# Nanobody variants against a BrnT family toxin

Target, a BrnT family toxin from Pseudomonadota: MRVHFDPAKNERNVRNRGLSFELAAEFDFETALVYVDERRDYGETRYVALGLLDGRLHVLCFTEASDGIRVISFRKANSREVSRYAKVESSR

Starting nanobody (VHH): DVQLVESGGGLVQPGGSLRLSCAASGRISGILTMGWFRQAPGKEREFIGAISFSSGIRYYAVSEKGRFTISRDNSKNTLYLQMNSLRPEDTAVYYCAASQTGVLNRNNQGSAYWGQGTLVTVSS

Computed backbone of the complex, before any changes:
């Protein structure tokens, strides 16, 4: 699975958050909560995944590419998102 | 045409588990997505989750609480729904769906192929 992204967006994310989009390759999709982002009509299908990277919960917004994913945004999860994830994991 | 046949439904006690199967046959080479929906009596059909064939990513309704898991066996063209910690509110007819055109979810189901459904009853 390849990870695609806009280089300018990635550079901004590294500068502002210390988080390279390349690290989405290490994101744990197997245990993530993934859903389709229905907040807006983006002209494409966008997914939101709440999952672990290096033991810390993150939020990854992405679309499908033919050979992997294209990252739209990537950040650490907030406390509300951590609580939501913990609740779902306990019911698995 | 694509034919979908669900199986594995039945009567189960609260707290129990069931695994539903959906066998796909016919012109299956063009399928991009398969997924599960359910419909309780007097309710609208509800999206549960789906799997993208191109990426293998499984995705679920925002309301999903983590009790249901979708998986796929490519060698048998079979989609599964593992249902754990079942409750009376889960009583419904469960439908398998396949799309050759795109994503399956609450808003994108109009062009899907559908099975006849399998009844799941959760009751003491």
């Amino acid at each position: 699975m390849r990870v695609h992204f806009d280089p300018a967006k990635n550079e901004r994310n590294v500068r502002n958050r210390g988080l390279s989009f390349e690290l989405a390759a290490e994101f744990d999709f197997e245990t993530a909560l993934v859903y389709v982002d229905e907040r807006r009509d983006y002209g494409e299908t966008r997914y939101v995944a709440l999952g672990l990277l290096d033991g810390r919960l993150h939020v990854l917004c992405f679309t499908e590419a033919s050979d992997g994913i294209r990252v739209i945004s990537f950040r650490k999860a907030n406390s509300r998102e951590v609580s939501r994830y913990a609740k779902v994991e306990s019911s698995r | 045409d694509v034919q979908l046949v669900e199986s594995g439904g039945g009567l189960v006690q609260p707290g129990g588990s069931l695994r539903l199967s959906c066998a796909a046959s016919g012109r299956i080479s063009g399928i991009l997505t398969m997924g599960w929906f359910r419909q309780a009596p007097g309710k609208e059909r509800e999206f549960i989750g789906a799997i993208s064939f191109s990426s293998g990513i499984r995705y679920y309704a925002v309301s999903e609480k983590g009790r249901f898991t979708i998986s796929r066996d490519n060698s048998k063209n079979t989609l599964y729904l593992q249902m754990n910690s079942l409750r009376p509110e889960d009583t419904a007819v469960y439908y398998c769906a396949a799309s050759q055109t795109g994503v399956l979810n609450r808003n994108n189901q109009g062009s899907a192929y559908w099975g006849q459904g399998t009844l799941v009853t959760v009751s003491s």

The site centred on target strands carrying V34, Y35, V36, Y47, F62 and E64, bordered by a helix bearing F29 and E30 and by loops bearing E38, D41 and T45. Below, target residues are marked as such and all others belong to the nanobody. Numbering is sequential along each chain, with no antibody scheme.

In the starting design's CDR2, S52 and S55 hydrogen-bonded to target E64, I57 rested on target F62, and Y59 lay across target V34, V36 and Y47. In the framework, Y60 paired its backbone with that of target V34, and V62 met target Y35 and R84. In CDR3, V103 leaned on target T45 and R106 formed a salt bridge with target E38.

Every structure and binding outcome here was computed, not measured. Each variant was built on and compared with the current lead, the best design up to that point.

## CDR3 beside target E38 and T45

The prediction was that R106L left binding about unchanged. Arginine had paired with target E38, whereas leucine found no lasting partner, which suggests that this salt bridge contributed little overall. The starting design remained the current lead.

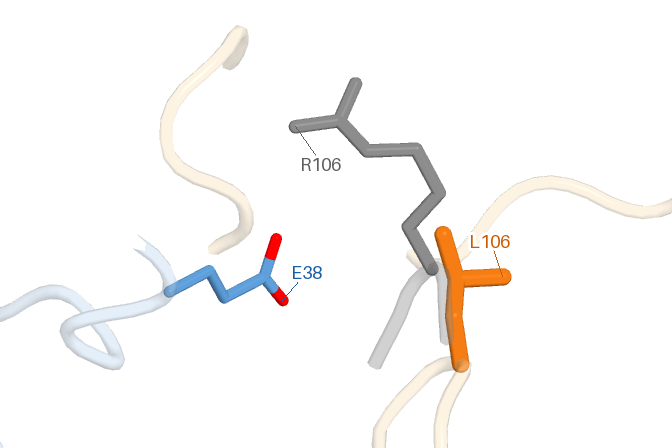
R106L beside target E38, with the old side chain in gray, the new one in orange and the target's residues in blue. Here and below, any dashes link polar atoms that lie close in one sampled model; the description keeps to bonds found in a majority of the models.

Variant V103S was modelled as affinity-enhancing and became the current lead. Valine had simply rested against target T45, while serine hydrogen-bonded to it, a natural pairing for small hydroxyl-bearing side chains. Elsewhere, R58 gained a salt bridge with target E30 and a hydrogen bond to its backbone, and N105 settled against target V36. The smaller residue may have let the whole nanobody seat better.

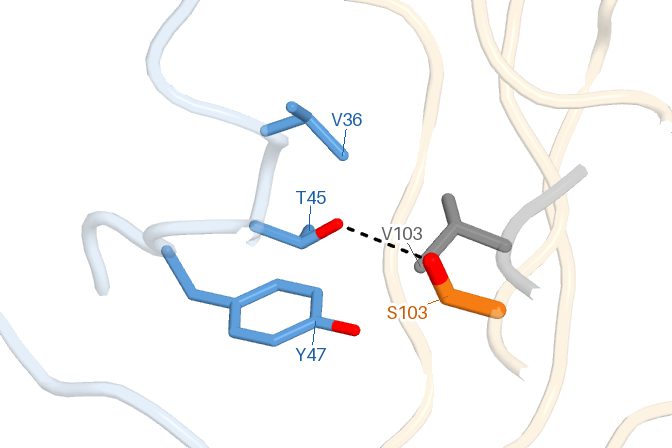
V103S with target V36, T45 and Y47.

## CDR2 across the target strands

Incorporating I57H reduced predicted affinity, so isoleucine stayed. In the current lead it nestled among target F29, V34 and F62, but with histidine the nanobody could not be placed reliably. A polar ring was probably a poor match for that hydrophobic patch.

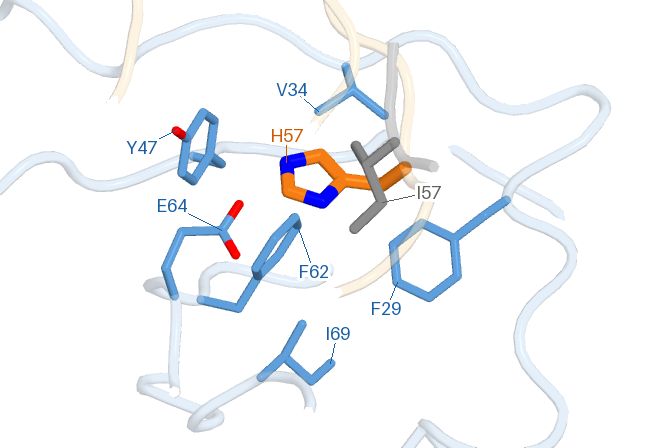
I57H among target F29, V34, Y47, F62, E64 and I69.

S54T/Y59L was expected to weaken binding greatly and was set aside. S54 had only grazed target E64, whereas Y59 had covered target V34, V36 and Y47. The variant gave no trustworthy bound arrangement. Loss of the broad aromatic ring was a plausible cause, though this pair alone could not separate the edits.

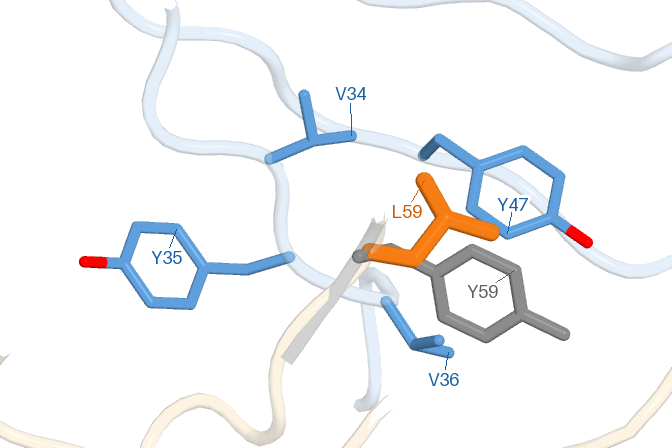
Y59L with target V34, Y35, V36 and Y47.

Variant Y59R was computed to be strongly affinity-lowering, and tyrosine was retained. Where the ring had lain over target V34, V36 and Y47, arginine's position was uncertain. This single edit showed that position 59 was sensitive, perhaps because a flexible, charged side chain is costly to bury against a largely nonpolar surface.

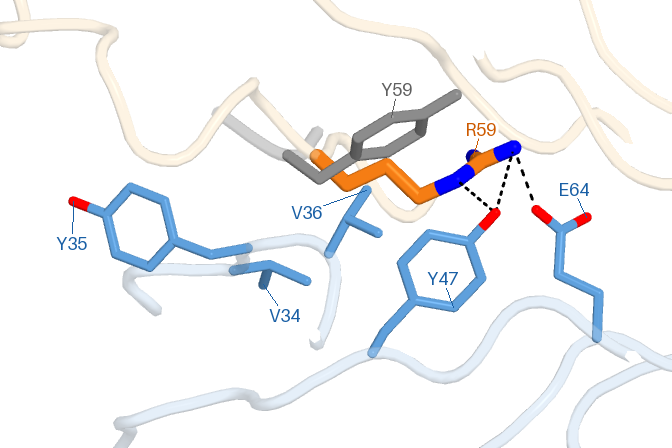
Y59R with target V34, Y35, V36, Y47 and E64.

Incorporating S55T boosted predicted affinity, and the edit joined the current lead. Threonine kept serine's hydrogen bond to target E64 and, with its extra methyl group, also reached target M1 and G68. Farther away, Y60 gained contact with target Y35 and a backbone pairing with target V36, while N105 hydrogen-bonded to target T45. The edit seemed to add packing without sacrificing polar contact.

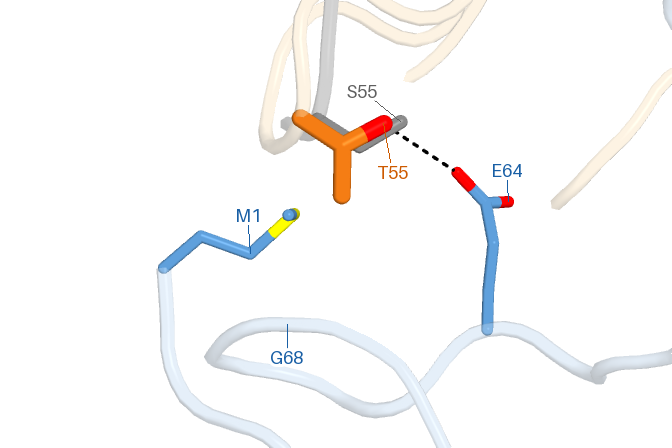
S55T with target M1, E64 and G68.

The prediction for I57V/Y59W was much weaker binding, and neither edit was kept. I57 and Y59 had together covered target F29, V34, V36, Y47 and F62, and their replacements yielded no dependable model of the complex. Both new residues were hydrophobic, so shape probably mattered too, although the effects of the shorter valine and the larger tryptophan could not be told apart.

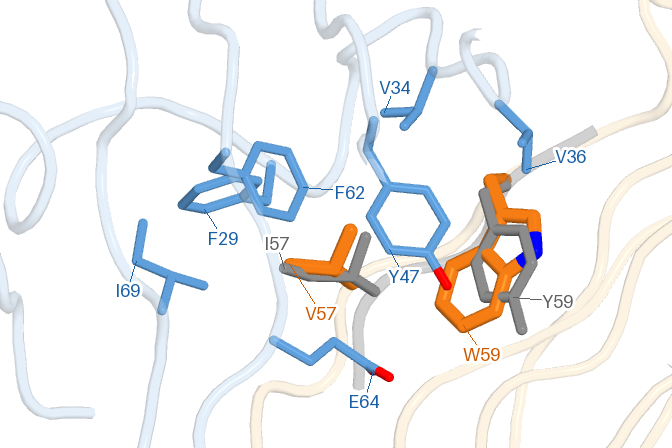
I57V/Y59W with target F29, V34, V36, Y47, F62, E64 and I69.

## Around target E64 and the D41 to T45 loop

Variant S54T/N107R was predicted to be affinity-enhancing and became the current lead. N107 had lacked a consistent partner, but arginine formed a salt bridge with target D41. Position 54 stayed peripheral, with threonine brushing target A65 as well as E64 and S66, and neighbouring T55 now pressed against target E64. The new charge pair was an attractive explanation, but either edit could have contributed.

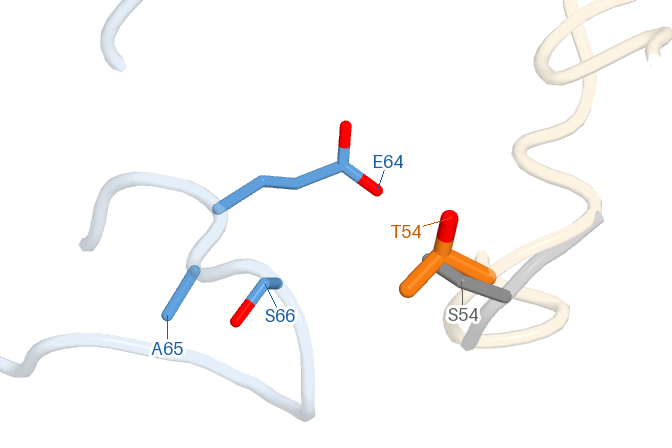
S54T beside target E64, A65 and S66.

Incorporating S103L sharply reduced computed affinity, so serine stayed. Leucine lay against target T45 and Y47, but the hydrogen bond to target T45 disappeared and N105 lost its contact with target V36. Together with the earlier valine, this suggested that a small polar residue suited the spot better than a hydrophobic one.

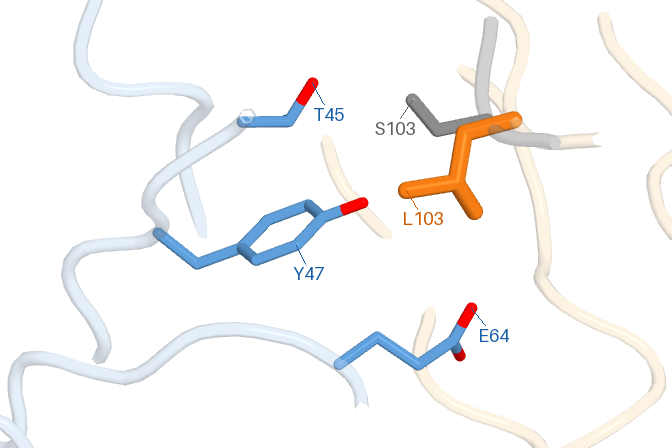
S103L with target T45, Y47 and E64.

The reversion T55S was expected to weaken binding and was not adopted. Serine still hydrogen-bonded to target E64 but gave up threonine's close fit against target M1, E64 and G68. That pointed again to the value of the methyl group.

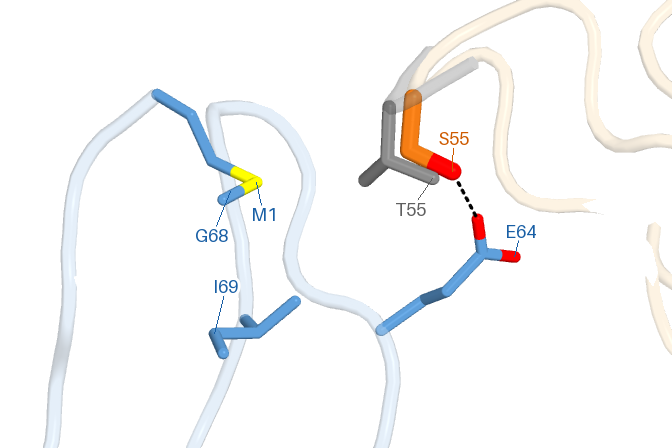
T55S with target M1, E64, G68 and I69.

Variant T55I was modelled as affinity-lowering, leaving the current lead in place. Isoleucine stayed against target E64 and G68, but lost target M1 and could not supply the hydrogen bond. Elsewhere, the R107 salt bridge with target D41 became a simple contact, and G66 gained a backbone hydrogen bond with target S91. In this background, threonine's combination of hydroxyl and methyl apparently served better than polarity or bulk alone.

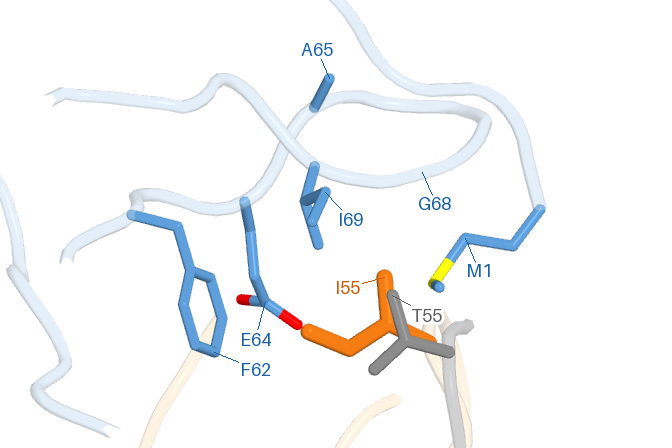
T55I with target M1, F62, E64, A65, G68 and I69.

Incorporating S52R/N105T raised predicted affinity, and both edits were carried forward. At position 52, a hydrogen bond to target E64 gave way to a salt bridge, with the arginine lying against the glutamate. T105 kept asparagine's contact with target V36 but not its hydrogen bond to target T45. T55 also let go of target E64, and R107 lost its salt bridge with target D41. The new charge pair may have outweighed these losses, but neither edit was tried alone.

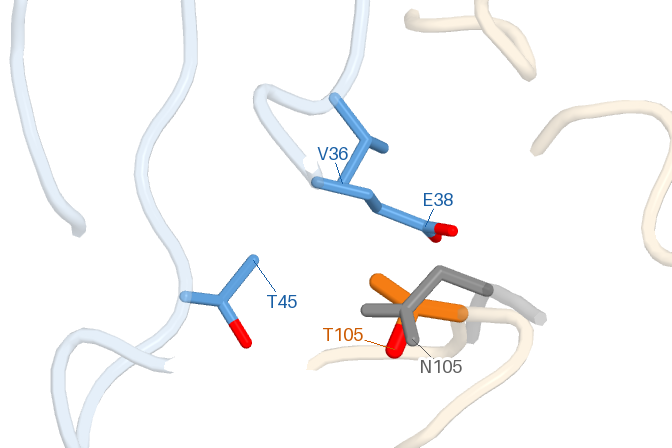
N105T with target V36, E38 and T45.

## The hydrophobic patch around target V34

I57H, made on this current lead, was predicted to weaken binding greatly and was discarded. Isoleucine's contacts with target F29, V34 and F62 again gave way to an unresolved binding mode. The improvements elsewhere had apparently not relaxed the preference for a nonpolar side chain here.

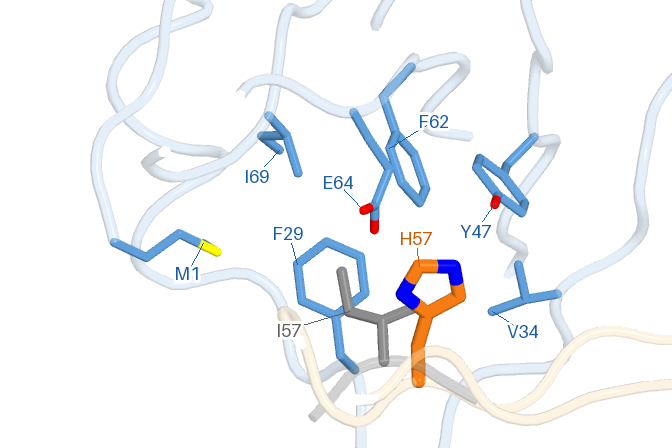
I57H with target M1, F29, V34, Y47, F62, E64 and I69.

Variant Y59A/G102R was computed to be roughly affinity-preserving, and the current lead stood. Alanine kept contact with target V34 and Y47 but lost target V36, which framework F47 now touched. Unlike glycine, R102 engaged the target, lying along its E64, A65 and S66, and R52 gained hydrogen bonds to the backbone of target A65 and S66. Tyrosine was therefore not indispensable in this setting. The added contacts may have compensated, or alanine may have been easier to accommodate than the larger replacements.

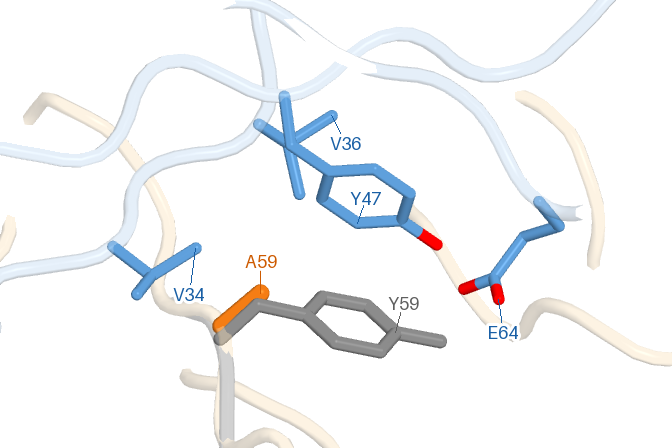
Y59A with target V34, V36, Y47 and E64.

## CDR3 against target T45 and Y47

Incorporating S103R/N108D greatly reduced modelled affinity, and the pair was dropped. S103 now sat only lightly against target T45, Y47 and E64, and arginine merely skimmed target T45. So did D108, where asparagine had made no regular contact, while R106 lost its close fit against target E38. These modest contact changes did not explain so large a fall.

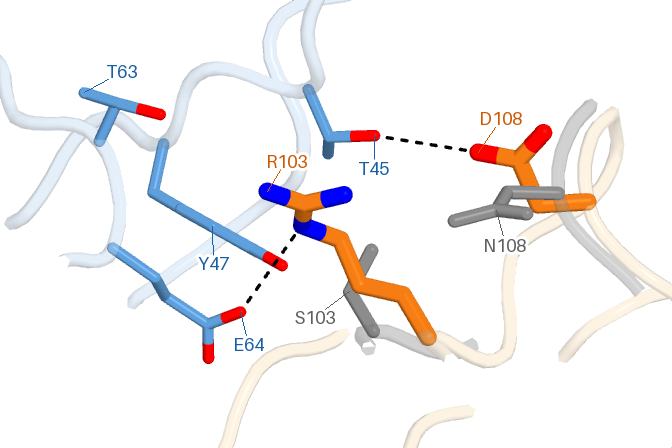
S103R/N108D with target T45, Y47, T63 and E64.

The expectation for S103F/R107K was far weaker binding, so the current lead was unchanged. Phenylalanine pressed against target T45, Y47 and E64, which serine had only brushed. R107 had hydrogen-bonded to the backbone of target R40 and rested on target D41, whereas lysine hardly reached either. T55 lost target G68, and G66 gained a backbone hydrogen bond with target S91. Crowding at position 103 would fit every replacement tried there, although the lysine may have shared responsibility.

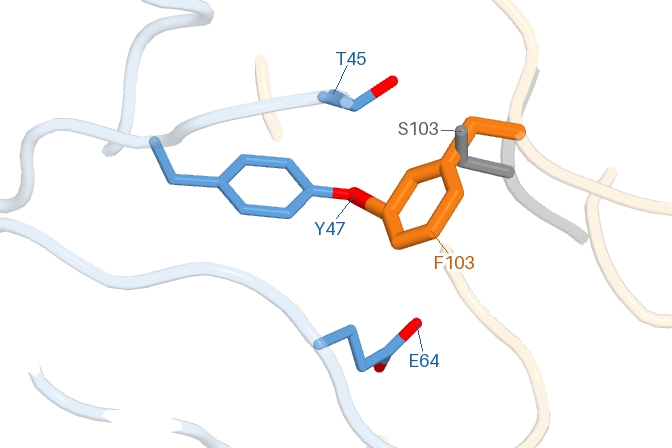
S103F with target T45, Y47 and E64.

## The whole interface

The best design overall carried S52R/S54T/S55T/V103S/N105T/N107R. It was predicted to bind far better than the start, with a confidently modelled interface.

Its sequence: DVQLVESGGGLVQPGGSLRLSCAASGRISGILTMGWFRQAPGKEREFIGAIRFTTGIRYYAVSEKGRFTISRDNSKNTLYLQMNSLRPEDTAVYYCAASQTGSLTRRNQGSAYWGQGTLVTVSS

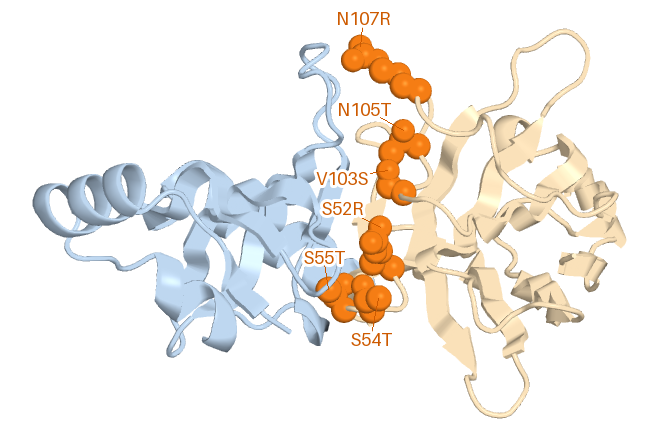
The whole final complex, with the target in pale blue, the nanobody in pale orange and side chains that differ from the start as orange spheres.

The predictions favored a hydrophobic centre, with isoleucine at 57 against target F29, V34 and F62, and tyrosine at 59 over target V34, V36 and Y47. Beside it, Y60 paired its backbone with the target strand and T105 touched target V36. They also favored threonine at 55, near target M1 and G68, and a small polar serine at 103.

Around that centre, arginines faced the target's acidic residues: R52, R58 and R106 formed salt bridges with target E64, E30 and E38 respectively, and R107 lay against target D41. Their individual worth was less certain, since R52 and R107 arrived with other edits, R58 was never varied, and R106 was replaceable in the starting design.

The predictions disfavored histidine at 57, serine or isoleucine at 55, and larger residues at 103, even those that added contact. At 59, arginine fared badly alone, as did leucine and tryptophan in paired edits, and only alanine accompanied by G102R held level.